The starting design is a 123-residue nanobody that sits against a mostly helical face of its target, an MmcQ/YjbR family DNA-binding protein from Actinomycetes. All structures and binding changes here are computed predictions, not measurements.

Target sequence: MITEDTARELALALPGAIEQDHHGFPSFRVNGRIFATLPQPDRLRAMLDEPEIRTAASEHPEACTEYYWGKRLACVEIDLAGTDAELVRDLLAQAWEHQAHR

Starting nanobody, numbered sequentially along the chain: EVQLVESGGGLVQPGGSLRLSCAASGFIFGLRPMGWFRQAPGQEREFVALISSTGSRTDYSDSARGRFTISRDNAKNTVYLQMNSLKPEDTGVYFCAALIFYLRSGGYPAKYWGQGTQVTVSS

Here is the predicted structure of the unmutated complex.
């Protein structure tokens, strides 16, 4: 289990990361692109590519879920109660890298 | 372009030692967990060792534990595998991998792979 504050700190530790409001909840951006959001205090969304989303969900089904916008696989959703800081750090770093390379 | 370039392989006698290096570029090395894998002819690629992004955690396969040491130098963007007490069973191509996350159980979620370096332990 990790807190919203810990997840926020891990996201903001990444090079060039900034926090910005996104429809009333925190978003974390690099080069103007969202790499993660906190739509709820216990839900973190990370913008990985499709293979990474599927891998995270298959390897960590207790905390990671494929999240869809309609039929489009959009991101991985992470239940902060069911995970630890090391996994969240790794997933945030991968999401950051994916978005930082445009 | 992501590149992982292994070096340090070669021919050694049983009981000998080798130090493998993997030079990384094209990504932020200090944010990536890394691993070493190996593949003998006709066999599936198998896990050897892994190391967290900071180097604070390591883990090993049962066959490597006690003989091999993974390490990293984040200032040089390099991950190493020190292999001691080598056996003929250690023969194979050794691959460096950049991982999606630090995990040992179930799978080894590699994003990027090196080309491999040959290690041959003579019988």

In the binder's CDR3, F101 nestles among target T55, A56, E59, H60, L87, D90 and L91. Binder I100 rests on target E52 and T55, and binder K111 pairs with target D49 and E52. From CDR1, I28 and L31 meet target W96, while R32 reaches target Q94 and E97. R57 of CDR2 forms a salt bridge with target E86.

Under the F101L+P109M mutant, interaction with the target is predicted to be strongly disfavoured. No reliable pose emerges. Leucine may be too small for the space F101 fills, but replacing P109, which rests on target T55, could also contribute. The starting design remains the running best.

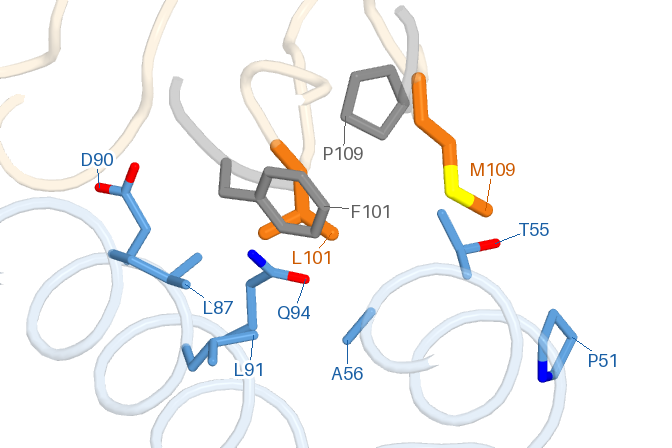
F101L+P109M near target T55, A56, L87 and L91, with old side chains gray, new ones orange and target residues blue. Only one of the repeated predictions is pictured each time, with dashes for its possible hydrogen bonds; the text follows the consensus of the predictions, so the two can differ.

The Y102R mutant's modelled grip on the target is tighter than before. The tyrosine lies against target E86, with a backbone hydrogen bond to target D90. Arginine instead forms salt bridges with target D84 and E86, and its backbone bonds to target H60. Positive charge seems to suit this acidic patch. Binder R104 also gains hydrogen bonds to target S58 and E59. Y102R is carried forward.

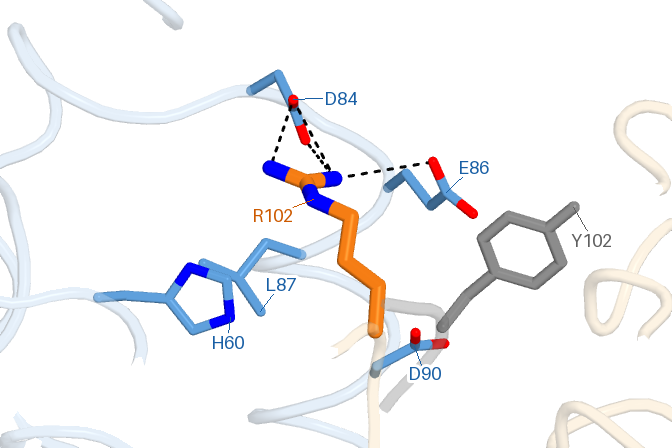
Y102R beside target H60, D84, E86 and D90.

The predicted effect of T54S+I100T on binding is strongly positive. Binder position 54 loses only a glancing contact with target R89. At position 100, the smaller, polar threonine keeps target Q94 but leaves target E52, which binder F101 now reaches. Binder K111 gains a salt bridge to target E97. This mutant cannot divide the credit, and both replacements join the running best.

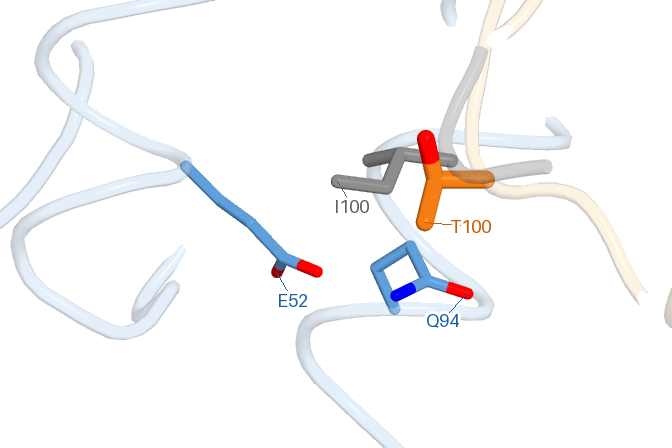
I100T beside target E52 and Q94.

With T100I+S105G in place, the target is expected to be engaged far worse than by the running best. Isoleucine reclaims target E52 while binder F101 loses it, and glycine removes a faint contact with target E59. Neither replacement is kept.

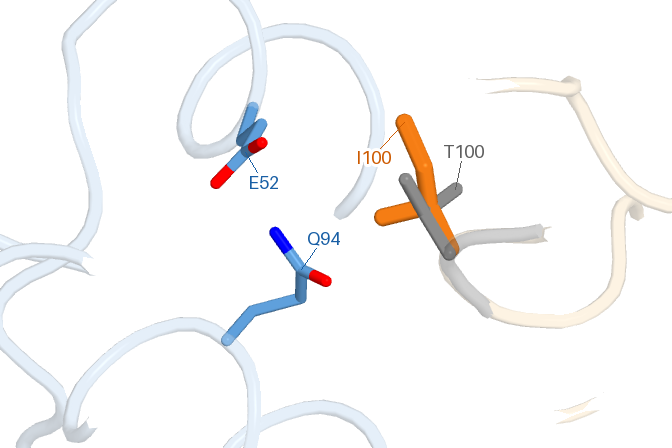
T100I beside target E52 and Q94.

Y112D is worth a look, because it is predicted to impair binding. The tyrosine only grazes target E97, and aspartate finds no lasting contact. Binder K111 loses its bridge to target E97, and binder R32 its hydrogen bond to target Q94. A negative charge near a target glutamate plausibly unsettles this network.

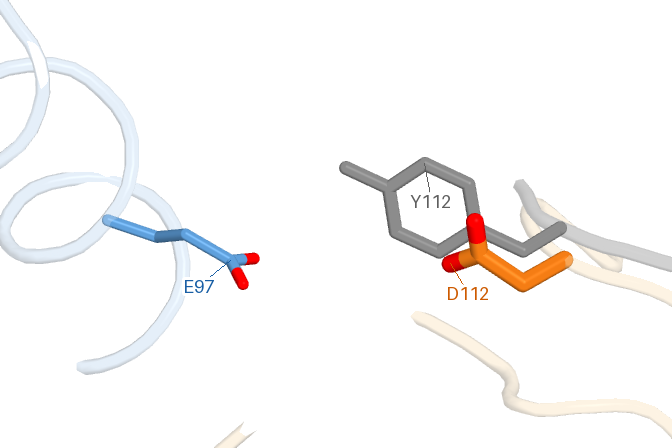
Y112D beside target E97.

T100K+R102Y, compared with the running best, is predicted to reduce affinity sharply. The complex has no dependable pose. Tyrosine removes the charge that pairs with target D84 and E86, while lysine puts a long side chain where threonine meets target Q94. Either could be responsible.

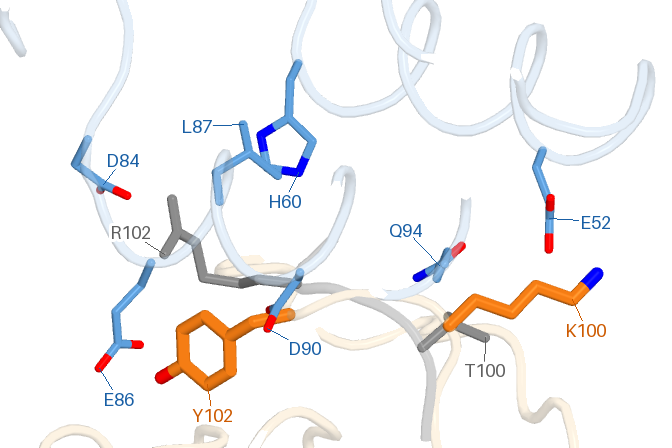
T100K+R102Y among target E52, D84, E86 and Q94.

Under T100I alone, the modelled interaction is strongly disfavoured. Isoleucine again takes target E52 from binder F101, binder Y108 loses a hydrogen bond to target E86, and binder K111 its bridge to target E97. This isolates threonine's benefit: a larger, nonpolar group probably fits poorly between the target's polar E52 and Q94, and shifts the loop.

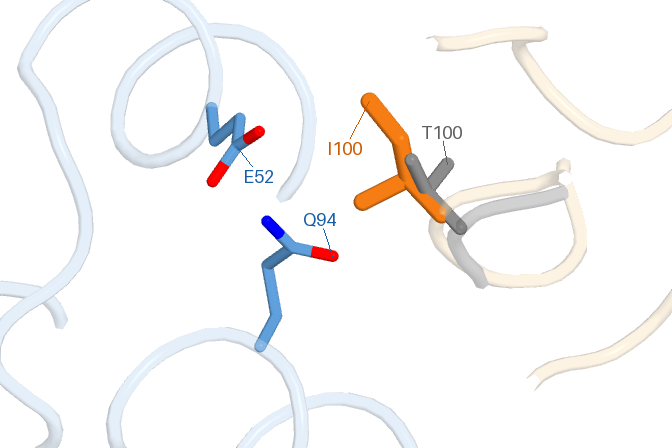
T100I with target E52 and Q94.

The P33S+R102L mutant's computed grip is far looser than before. Its placement is uncertain, so the new contacts are unknown. Leucine cannot form arginine's salt bridges, and serine replaces a rigid proline lying against target D90. Their effects cannot be separated.

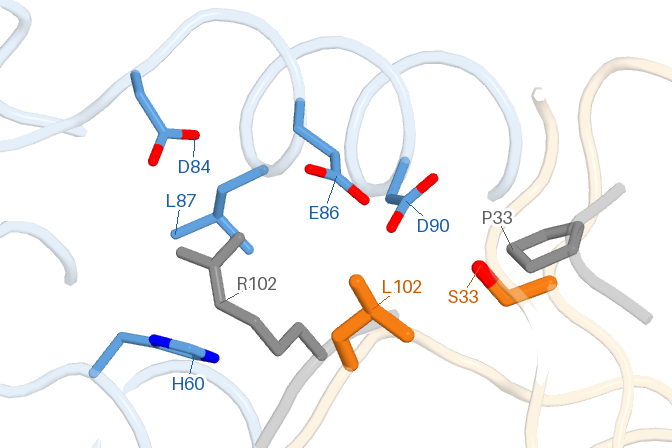
P33S+R102L near target D84, E86 and D90.

The predicted effect of R32M on binding is roughly neutral. Arginine's hydrogen bond to target Q94 and salt bridge to target E97 dwindle to light contacts. These bonds appear dispensable, perhaps because binder K111 picks up a hydrogen bond to target Q94. The running best keeps R32.

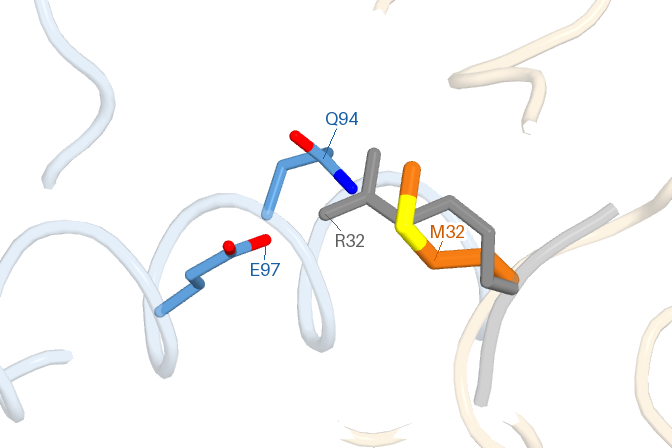
R32M beside target Q94 and E97.

With P33N+Y108F in place, the target is predicted to be engaged better than by the running best. Where proline only rests on target D90, asparagine offers a hydrogen bond, and binder F101 also gains contact with that aspartate. Phenylalanine, lacking tyrosine's hydroxyl, gives up a hydrogen bond to target E86. The new bond may outweigh the lost one, though neither replacement is isolated. Both are carried forward.

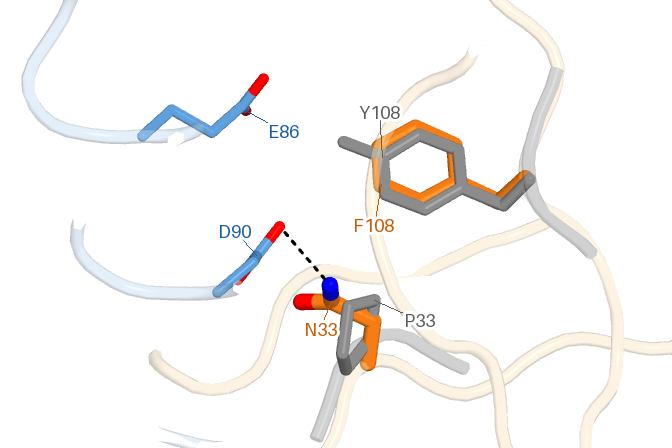
P33N+Y108F beside target E86 and D90.

R32T+F101R merits a look, because it is expected to impair binding severely. No convincing pose forms. Threonine shortens the reach toward target Q94 and E97, while arginine brings charge into the largely nonpolar space by target A56, L87 and L91, where burying it would probably be costly.

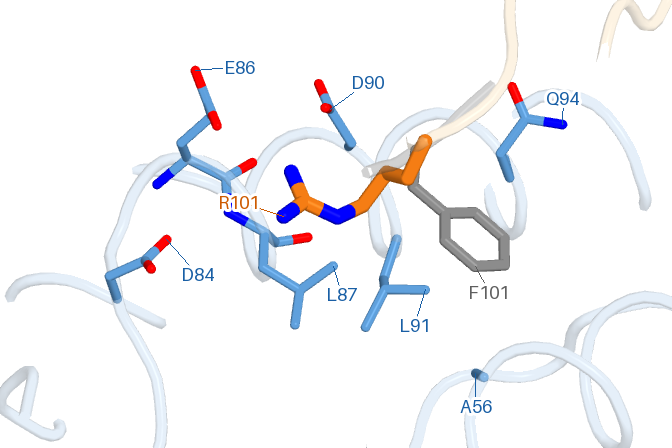
F101R laid onto the earlier design's pose, near target A56, L87, D90 and L91.

R32N+R102A, compared with the running best, is predicted to reduce affinity greatly. Alanine retains the backbone bond to target H60 but loses the bridges to target D84 and E86, and asparagine merely brushes target E97. Removing two positive charges from this acidic interface is a likely cause.

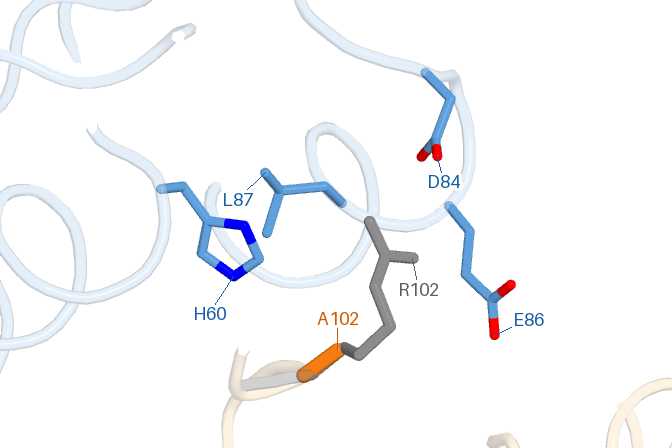
R102A beside target H60, D84 and E86.

Under T100S+P109T, the computed interaction is disfavoured. Serine keeps target Q94 and adds a hydrogen bond to target E52, while the new threonine skims target T55. Losses elsewhere may outweigh these gains: binder F101 leaves target D90, and binder K111 loses its bridge to target E97.

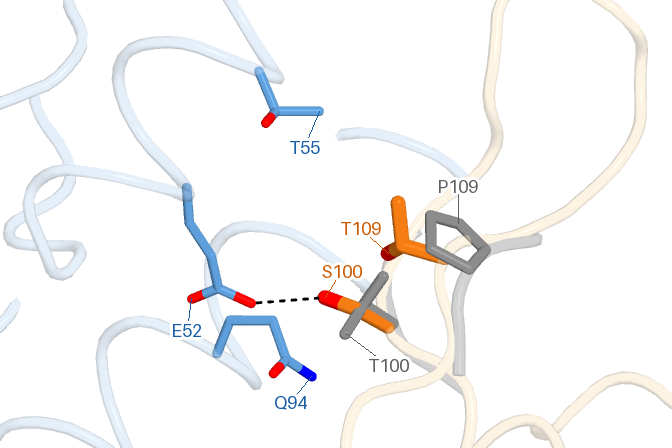
T100S+P109T near target E52, T55 and Q94.

The R32K+L99Q mutant's predicted grip is much looser than before. Lysine preserves arginine's bonds to target Q94 and E97, and glutamine loses only a marginal contact with target Q94, so the direct contacts explain little. CDR1 seems to shift, with L31 leaving target L14 and P15, and binder N33 losing its bond to target D90.

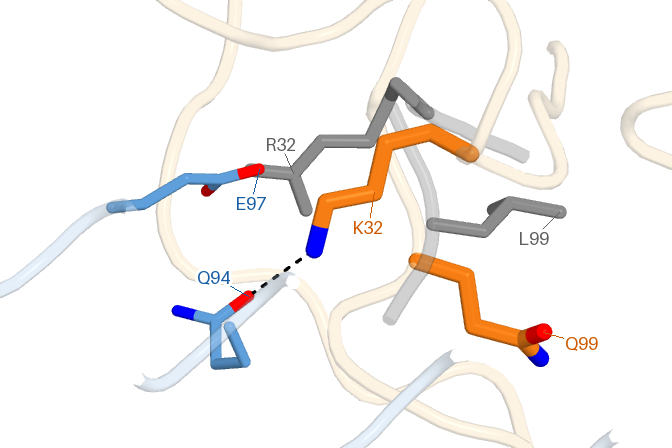
R32K+L99Q beside target Q94 and E97.

The modelled effect of F101R alone on binding is strongly negative. The ring touches target E52, T55, A56, L87, D90 and L91, whereas arginine yields no trustworthy pose. Despite the acids around it, this pocket apparently needs a hydrophobic occupant.

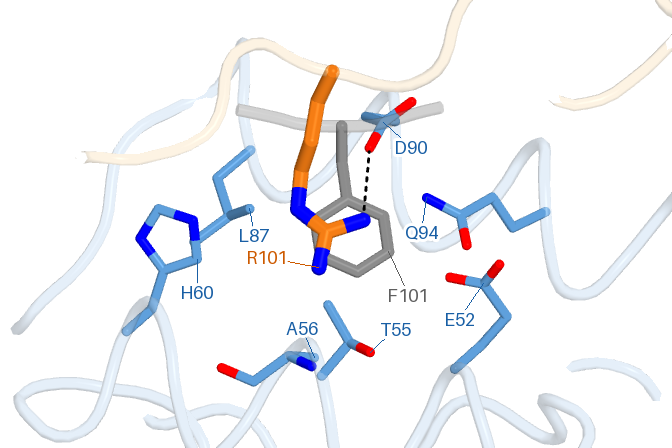
F101R among target E52, T55, A56, L87 and D90.

With R57Y+F101W in place, predicted engagement is far worse than for the running best. The binder cannot be placed reliably. Tryptophan may overfill the phenylalanine pocket, but tyrosine also removes the charge pairing with target E86, so the cause stays open.

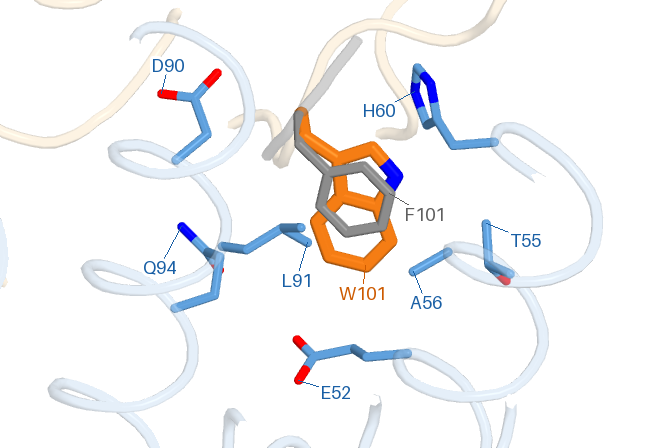
F101W among target T55, A56, D90 and L91.

I28F+R102M, compared with the running best, is predicted to reduce affinity substantially. Phenylalanine keeps target W96 and adds target P15. Methionine holds the backbone bond to target H60 but forms no salt bridges, suggesting that length cannot substitute for charge, although I28F may share the blame.

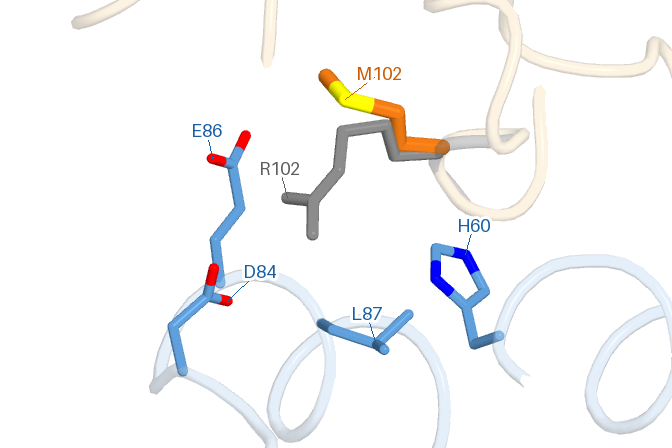
R102M beside target H60, D84 and E86.

The overall best design carries P33N+T54S+I100T+Y102R+Y108F. It has a confidently modelled interface and is predicted to bind far better than the start.

Final sequence: EVQLVESGGGLVQPGGSLRLSCAASGFIFGLRNMGWFRQAPGQEREFVALISSSGSRTDYSDSARGRFTISRDNAKNTVYLQMNSLKPEDTGVYFCAALTFRLRSGGFPAKYWGQGTQVTVSS

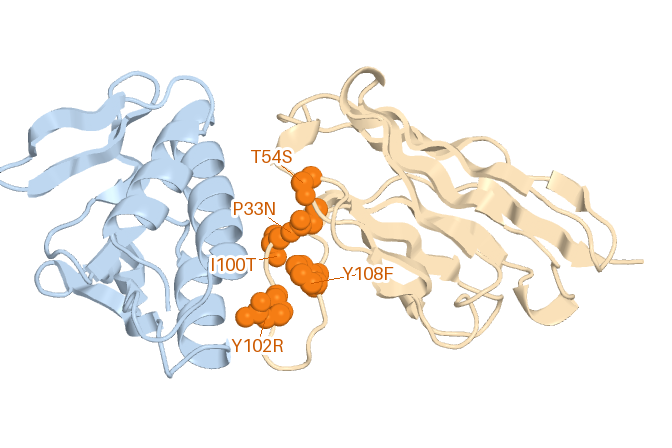
The whole final complex, target pale blue and binder pale orange, with side chains that differ from the start as orange spheres.

For this target, the predictions favour a hydrophobic anchor ringed by partners for acidic residues. CDR3 carries the interface, with phenylalanine at 101 against target A56, L87 and L91, arginine at 102 bridging target D84 and E86, and a small, polar threonine at 100 beside target Q94. Binder N33, bonded to target D90, is favoured together with binder F108. Binder R57 and K111 supply further salt bridges, while position 32 tolerates methionine.

The predictions argue against arginine at binder position 101, isoleucine at 100 and aspartate at 112. Resizing the ring at 101 or removing the charge at 102 also looks best avoided, though those mutants each carry a second replacement.